Mutations in a nanobody designed against an antibiotic biosynthesis monooxygenase

Target, an antibiotic biosynthesis monooxygenase from Pseudomonadota: MIEGLGFCVLYRARVHPDKESKYVAAWSRLTLRLRAERGALGSRLHRGGDGLWYAYAQWPSEEARAAAFRLPSVDPAAEAEVVDSIIEYFPEIHLDPVEDHLVPITSPLTM

Starting nanobody, numbered sequentially along the chain: QVQLQESGGGLVQAGGSLRLSCAASGTTYNIFLMGWYRQAPGKERELVAGIYRNGRTNYADSVKGRFTISRDNAKNTVYLQMNSLKPEDTAVYYCAVLRARGFSVLDDNYYWGQGTQVTVSS

The predicted pose of the binder on its target:
Amino acid sequence: MIEGLGFCVLYRARVHPDKESKYVAAWSRLTLRLRAERGALGSRLHRGGDGLWYAYAQWPSEEARAAAFRLPSVDPAAEAEVVDSIIEYFPEIHLDPVEDHLVPITSPLTM
Amino acid sequence: QVQLQESGGGLVQAGGSLRLSCAASGTTYNIFLMGWYRQAPGKERELVAGIYRNGRTNYADSVKGRFTISRDNAKNTVYLQMNSLKPEDTAVYYCAVLRARGFSVLDDNYYWGQGTQVTVSS
Repeated sequence: MIEGLGFCVLYRARVHPDKESKYVAAWSRLTLRLRAERGALGSRLHRGGDGLWYAYAQWPSEEARAAAFRLPSVDPAAEAEVVDSIIEYFPEIHLDPVEDHLVPITSPLTM
Repeated sequence: QVQLQESGGGLVQAGGSLRLSCAASGTTYNIFLMGWYRQAPGKERELVAGIYRNGRTNYADSVKGRFTISRDNAKNTVYLQMNSLKPEDTAVYYCAVLRARGFSVLDDNYYWGQGTQVTVSS
């Protein structure tokens, strides 16, 4: 287990083909507000080659995520659009990070 | 916190019909799946029918063609029309609701009614 990454989860869903752009926009709004207001540690959204959509997310702990989702939605309109865009939810997968050798996404740097 | 109020159970002769209703109240936004389960004495609870927010339905093989599930999203109410009832349909019928929270369906967003008895006599 790598300390500092907390609770890692992979969400899996089938998204309506006609709603993908709205899904991405609403997903982003909701995710950014969860990070800003409810203690989420960020997430990356992926279109899978198998036709499903995958979101990798991190939280300080499973209890921190549970507590966040017991509160009212940070963005009810964005959350409703995410739910309305999803045809089917698949079981989430809890991940225990063992090794991490990712190259960080490069940002413009001024030196 | 979702509360479920079931109605429509009772005693009916074989071949008869009943219509179950279940109204959800409380925190009812983003209800993704509503449905009915049943449990006969000495048996495990089993899915009878489910209906998704988008209207897609799923039925147990034993009730296909006899039972019809529907929902009214404005009222957060699910209905089960049960026709051609048989004695083996006798059970306690439970309303169930699954509320989605954005990216996932979390275990603590699964809600159950108290159940309504359906008894089908010969």

All structures and effects on binding described here are computed, not measured.

(1) S104A, in the nanobody's CDR3 loop, leaves predicted binding about the same, and the starting design remains the parent sequence. Ser104 rests against target Tyr11 and hydrogen-bonds to target Glu92. Alanine cannot form that bond, but it keeps Tyr11 and adds target Phe69, while binder Phe103 shifts among its partners. The serine hydroxyl appears dispensable.

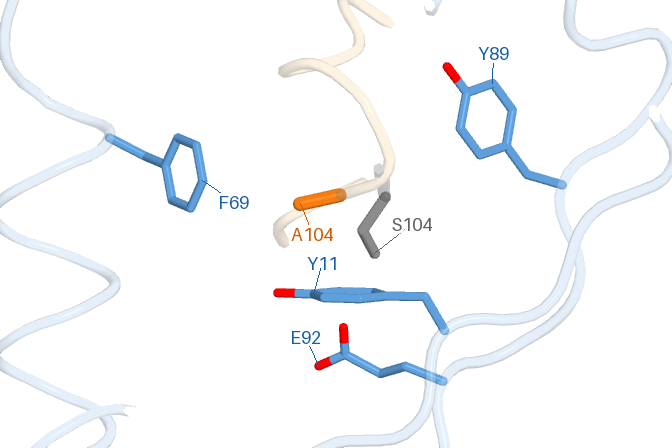
S104A near target Tyr11, Phe69, Tyr89 and Glu92, with the old side chain in gray, the new one in orange and target residues in blue. Only one of the repeated predictions is pictured each time, with dashes for its possible hydrogen bonds; some don't hold up in repeat predictions, and the text doesn't count them.

(2) F32L in CDR1 and R101I in CDR3 together are predicted to weaken binding, and neither is kept. Leu32 still meets target Tyr89. Ile101 retains target Phe69 but loses the arginine's salt bridge to Glu79 and its hydrogen bonds to the backbone of Phe69 and Leu71. Binder Gly102 also loses its backbone bond to target Tyr89. The missing polar contacts are a plausible cause, although the two mutations are not separated.

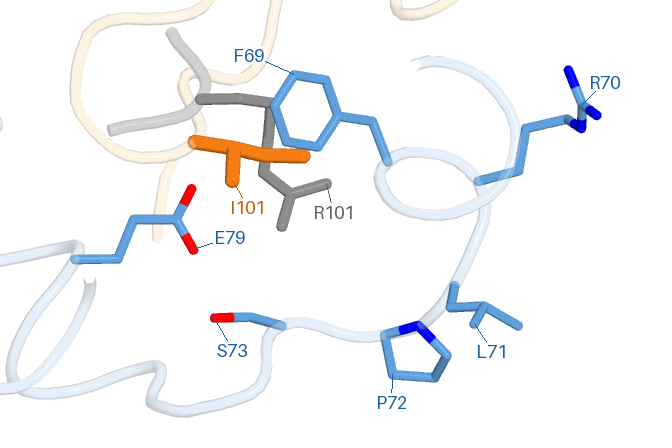
R101I with target Phe69, Leu71 and Glu79.

(3) A100P, in CDR3, comes out ahead in the prediction and becomes the parent sequence. Proline touches target Val83 and Tyr89, as alanine does. Binder Phe32 gains Val83, binder Phe103 trades target Leu30 and Leu34 for Arg12 and Ala13, and binder Ser104 lets go of target Glu92. Because proline restricts the backbone, it may hold the loop in a shape that suits the site.

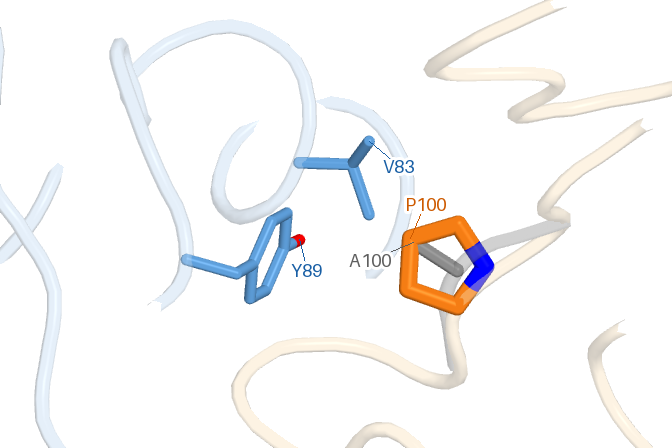
A100P with target Val83 and Tyr89.

(4) The CDR3 pair G102M and F103I is predicted to weaken binding greatly and is dropped. In the parent, the Gly102 backbone hydrogen-bonds to target Tyr89, and Phe103 sits in a largely hydrophobic pocket that includes target Tyr11, Trp27, Trp53, Ala55 and Ile86. The variant cannot be placed reliably on the target. Added bulk at 102, loss of the ring at 103, or both could be responsible.

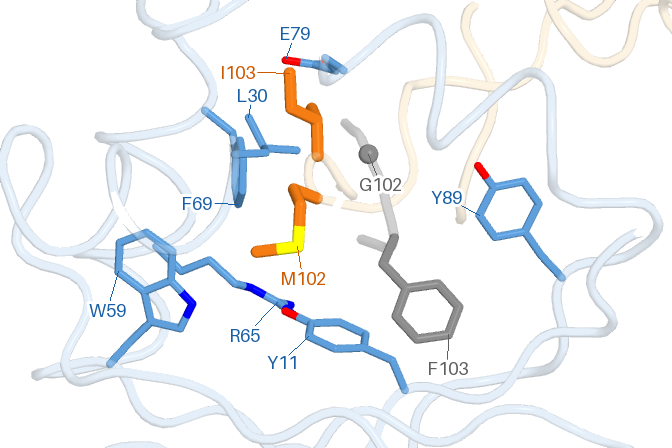
G102M and F103I overlaid on the parent's pose, near target Tyr11, Leu30, Phe69, Glu79 and Tyr89.

(5) With R101Y in CDR3, the variant falls far behind in the prediction and is set aside. No dependable bound structure emerges. Tyrosine offers a ring and a hydroxyl, but it lacks the charge that pairs Arg101 with target Glu79 and the multiple donors that reach the backbone of target Phe69 and Leu71. A large side chain alone seems insufficient here.

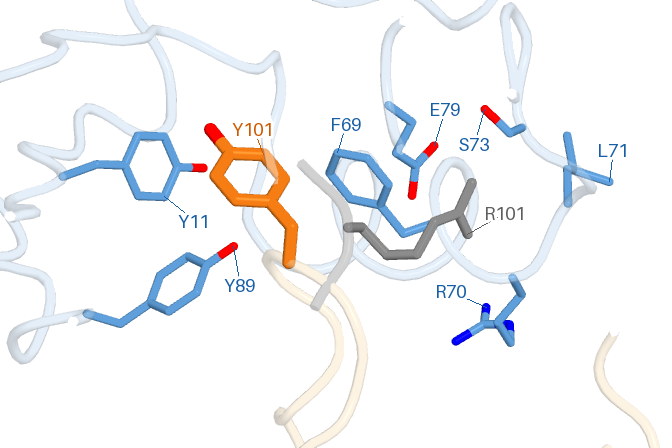
R101Y overlaid on the parent's pose, with target Phe69, Leu71 and Glu79.

(6) G102R, in CDR3, is predicted to weaken binding sharply, so the parent sequence stands. The variant's position on the target is uncertain. Gly102 binds target Tyr89 through its backbone, between the closely engaged binder residues Arg101 and Phe103. A long side chain may not fit there, or the loop may need backbone angles that glycine adopts most easily.

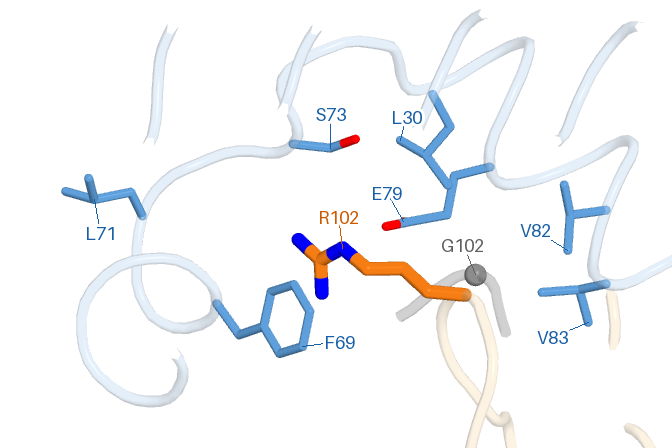
G102R among target Leu30, Phe69, Glu79, Val82 and Val83.

(7) Y29H, in CDR1, makes no appreciable difference to predicted binding and is not adopted. Tyr29 only grazes target Ser73, and histidine has no lasting contact with the target. Binder Phe32 loses target Val83 without evident cost. In this parent, position 29 appears to contribute little.

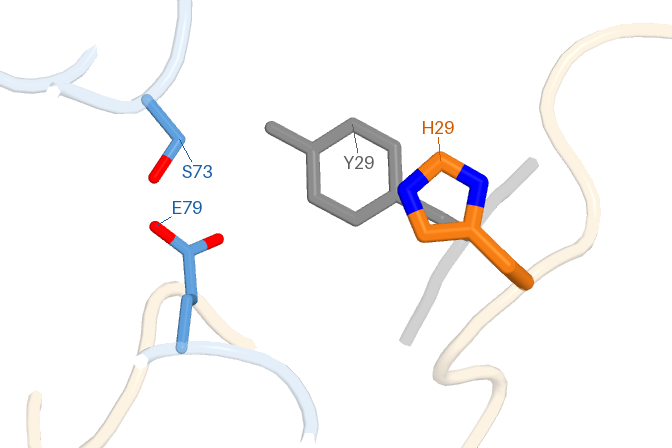
Y29H near target Ser73 and Glu79.

(8) G102K, in CDR3, comes out far behind in the prediction and is discarded. The parent's backbone bond from Gly102 to target Tyr89 gives way to a complex with no well-defined arrangement. Lysine is slimmer at its tip than arginine but fares similarly, which supports a need for little or no side chain at this position.

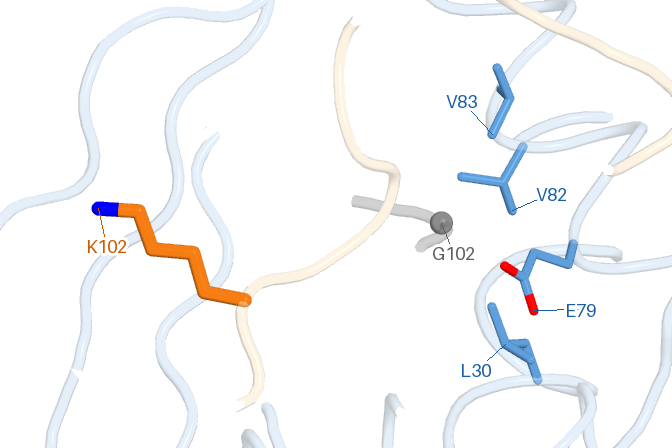
G102K overlaid on the parent's pose, with target Leu30, Glu79, Val82 and Val83.

(9) F32V, in CDR1, is predicted to weaken binding by a large margin and is not retained. The Phe32 ring spans target Val83, Ile86, Ile87 and Tyr89, whereas valine reaches only Val83. Binder Leu106 also loses target Ala66. Valine is hydrophobic, but it is probably too short to cover this broad nonpolar patch.

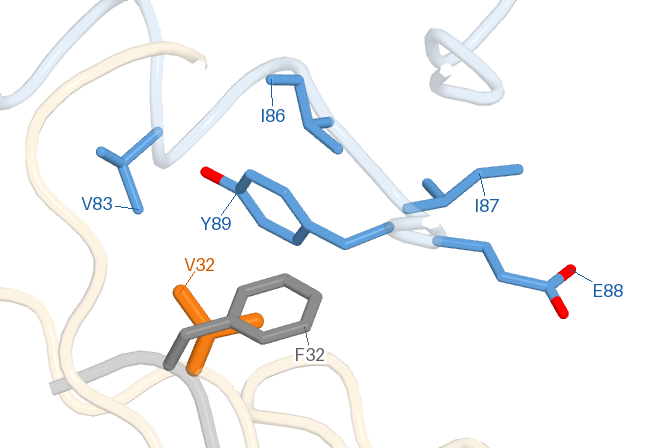
F32V with target Val83, Ile86, Ile87 and Tyr89.

(10) F103W and D108R, both in CDR3, come out behind in the prediction and are dropped. Tryptophan keeps target Tyr11 and Trp27 but meets Leu30 and Leu34 in place of Arg12, Ala13, Trp53, Ala55 and Ile86. Binder Ser104 loses target Phe69 and the hydrogen bond it makes to Tyr11 in this parent. Position 108 stays peripheral, brushing target Arg70 as aspartate and Ala66 and Phe69 as arginine. The larger ring may fit the pocket less well, but the charge reversal could also contribute.

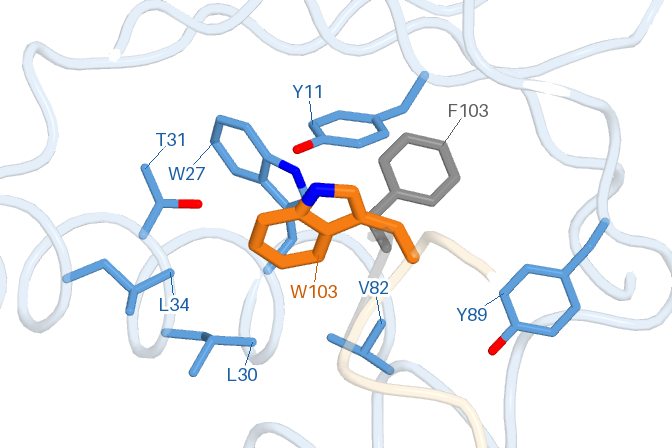
F103W with target Tyr11, Trp27, Leu30 and Leu34.

(11) R101P, in CDR3, is predicted to weaken binding severely and is not carried forward. The modelled complex is too uncertain to read contacts from. Proline can supply neither the salt bridge to target Glu79 nor the bonds to the backbone of target Phe69 and Leu71. Every variant lacking Arg101 so far falls behind, pointing to these polar interactions as an anchor.

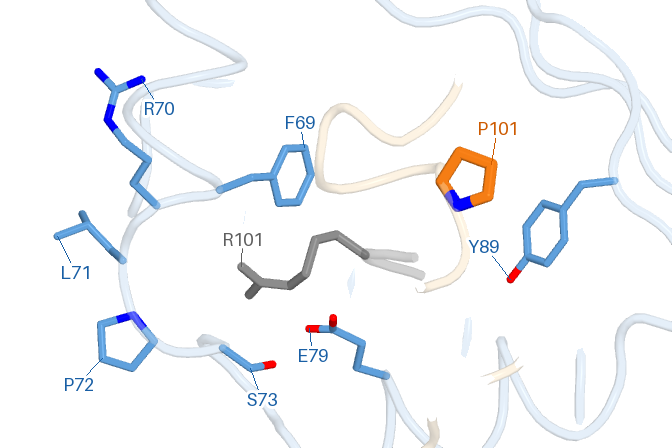
R101P overlaid on the parent's pose, with target Phe69, Leu71 and Glu79.

(12) N30I in CDR1 with D108Y in CDR3 lands far behind in the prediction, and the parent sequence is unchanged. Asn30 lies against target Ala80 and Val83, while Asp108 is only marginally in touch with target Arg70. The variant has no reliable docked position. These modest contacts do not explain so large an effect, and neither mutation can be singled out.

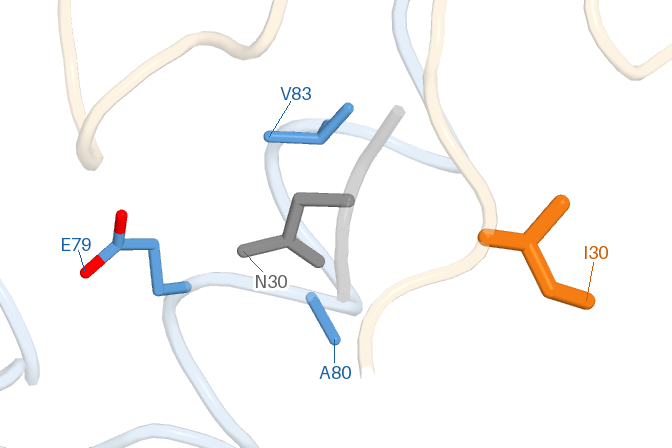
N30I overlaid on the parent's pose, with target Glu79, Ala80 and Val83.

(13) L33F in CDR1 with N54D in CDR2 is predicted to strengthen binding, and both enter the parent sequence. Neither leucine nor phenylalanine at 33 makes sustained contact with the target. Asn54 makes none either, but Asp54 lies against target His16 and hydrogen-bonds to it. A carboxylate is a good acceptor for a histidine ring, so this bond may account for the gain, although an indirect effect of Phe33 cannot be excluded.

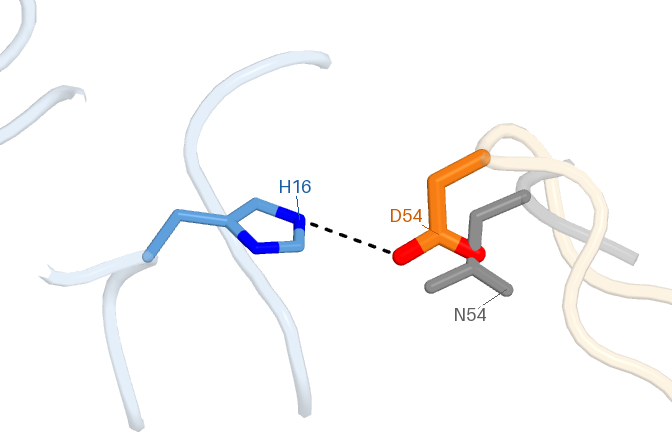
N54D with target His16.

(14) R99S, in CDR3, comes out ahead in the prediction and joins the parent sequence. Neither arginine nor serine engages the target, and the changes occur elsewhere. Binder Tyr29 now settles against target Pro76 and Glu79 and hydrogen-bonds to Glu79. Binder Asn30 leaves target Ala80 and Val83, and binder Pro100 also leaves Val83. Removing a bulky, charged side chain may allow CDR1 to sit more favorably.

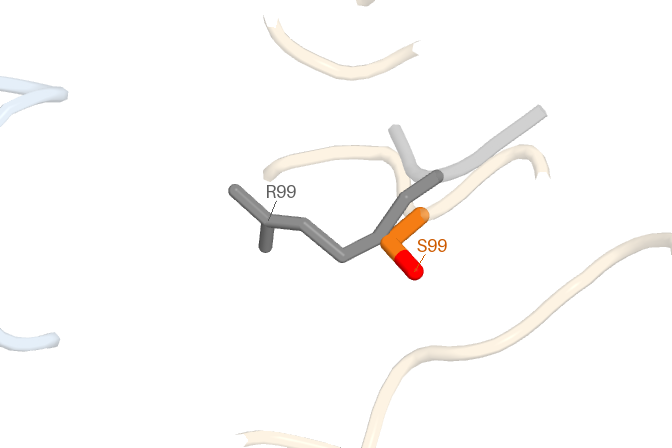
R99S, with no target residue near enough to be drawn.

(15) R53T, in CDR2, is predicted to weaken binding and is rejected. Arg53 lies along target Val83 and Asp84 and forms a salt bridge with Asp84. Threonine, short and uncharged, keeps none of this. Binder Tyr29 also loses target Pro76 and Glu79 as binder Asn30 returns to Ala80 and Val83. Both reach and positive charge probably matter at 53.

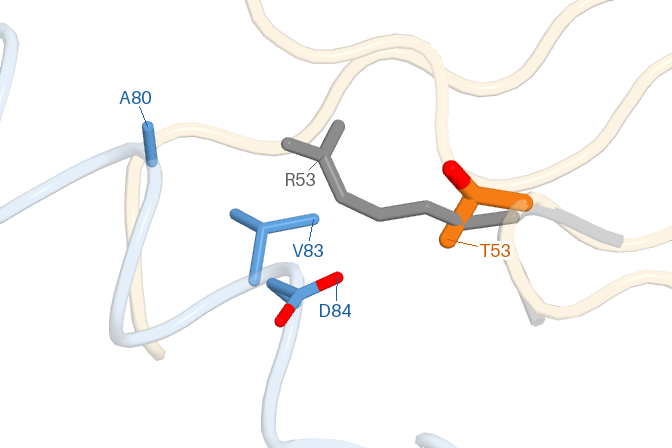
R53T with target Ala80, Val83 and Asp84.

(16) P100R, in CDR3, comes out far behind in the prediction, so proline stays. Arginine still touches target Tyr89, but binder Phe32 loses target Ile87, and binder Ser104 loses target Phe69 and its hydrogen bond to Tyr11. With proline ahead of both alanine and arginine, the position seems to favor a compact residue that steadies the loop.

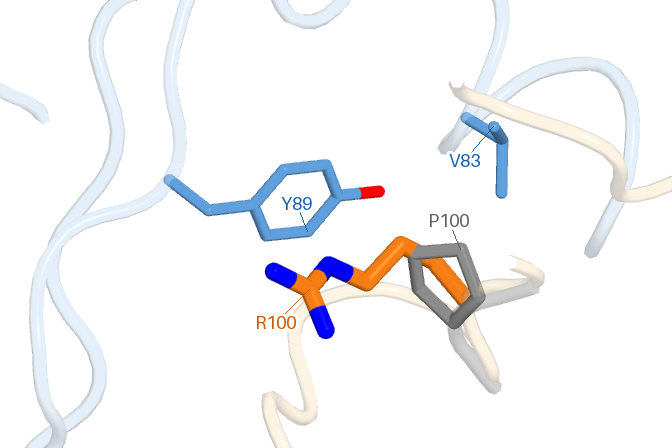
P100R with target Val83 and Tyr89.

(17) L106T, in CDR3, comes out about level in the prediction and is not taken up. Leucine contacts target Ala66 and Phe69, whereas threonine only skims target Arg65 and Glu92. Binder Phe103 exchanges target Trp27 for Tyr23, and binder Ser104 loses its bond to target Tyr11. The leucine's hydrophobic contacts appear to be replaceable.

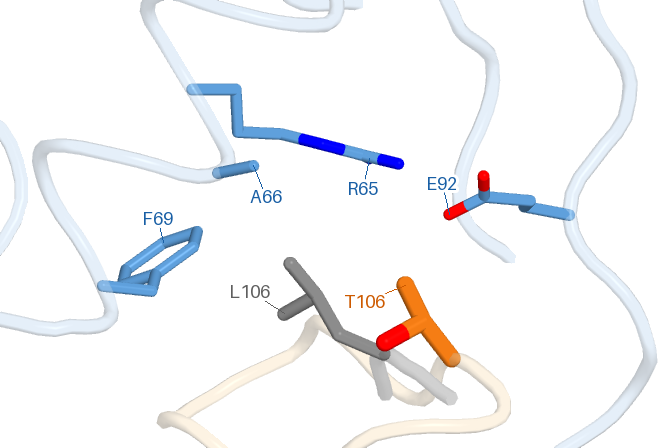
L106T with target Arg65, Ala66, Phe69 and Glu92.

(18) V105P, in CDR3, is predicted to weaken binding substantially and is discarded. Proline keeps the valine's contact with target Tyr89, yet the rest of the interface shifts. Binder Tyr29 loses target Glu79, binder Arg53 loses target Val83, and binder Phe103 gains target Leu30 and Leu34. Proline removes a backbone donor and restricts rotation, which may distort the loop at this position even though it suits position 100.

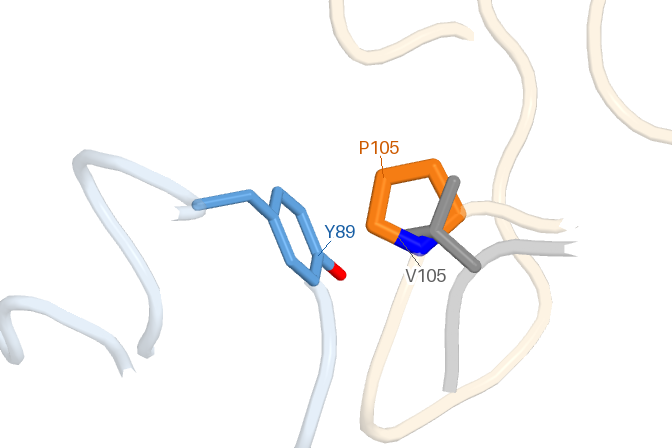
V105P with target Tyr89.

(19) S104G and L106T, both in CDR3, leave predicted binding essentially unchanged, and the parent sequence is retained. Glycine gives up the serine's hydrogen bond to target Tyr11 and its contact with Phe69, keeping only glancing contacts. Thr106 meets target Glu92 in place of Ala66 and Phe69, while binder Phe103 trades target Ala55 for Leu30, Thr31 and Leu34. As with the single mutations at 104 and 106, both positions appear tolerant.

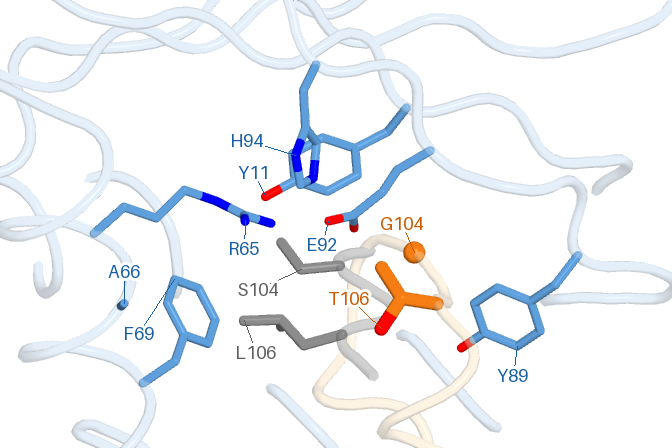
S104G and L106T with target Tyr11, Ala66, Phe69, Tyr89 and Glu92.

The best design carries L33F, N54D, R99S and A100P. It comes out far ahead of the starting nanobody in the prediction, with a confidently modelled interface.

Final nanobody: QVQLQESGGGLVQAGGSLRLSCAASGTTYNIFFMGWYRQAPGKERELVAGIYRDGRTNYADSVKGRFTISRDNAKNTVYLQMNSLKPEDTAVYYCAVLSPRGFSVLDDNYYWGQGTQVTVSS

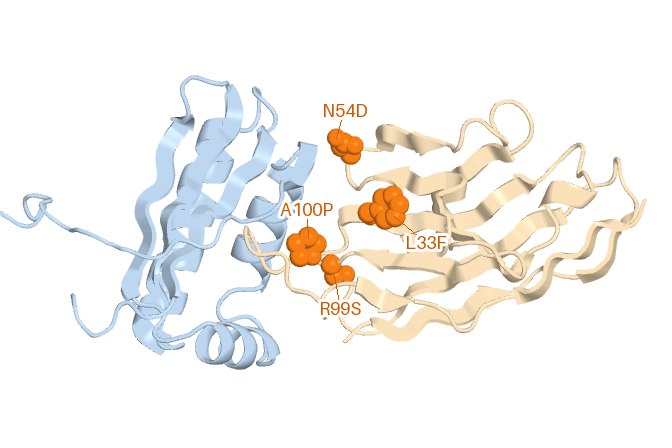
The whole final complex, with the target in pale blue, the binder in pale orange and side chains that differ from the start as orange spheres.

Against this target, the predictions favor an interface centered on CDR3. Binder position 101 calls for arginine, which pairs with target Glu79 and bonds to the backbone of Phe69 and Leu71, and position 102 calls for glycine. Proline is preferred at 100 and valine over proline at 105, both beside target Tyr89. Phenylalanine at 103 occupies the pocket around target Tyr11 and Trp27, although its replacements are tested only alongside other mutations. A small serine is favored over arginine at 99, apparently because it lets binder Tyr29 reach target Glu79.

Outside CDR3, the predictions favor a broad aromatic side chain at binder position 32, covering target Val83, Ile86, Ile87 and Tyr89, and a long, positive one at 53, facing target Asp84. Aspartate at 54, opposite target His16, is favored in combination with binder Phe33. Binder positions 104 and 106 tolerate the smaller residues tried. The changes to avoid are replacing Arg101, adding a long side chain at 100 or 102, shortening the side chain at 32 or 53, placing proline at 105, and combining N30I with D108Y.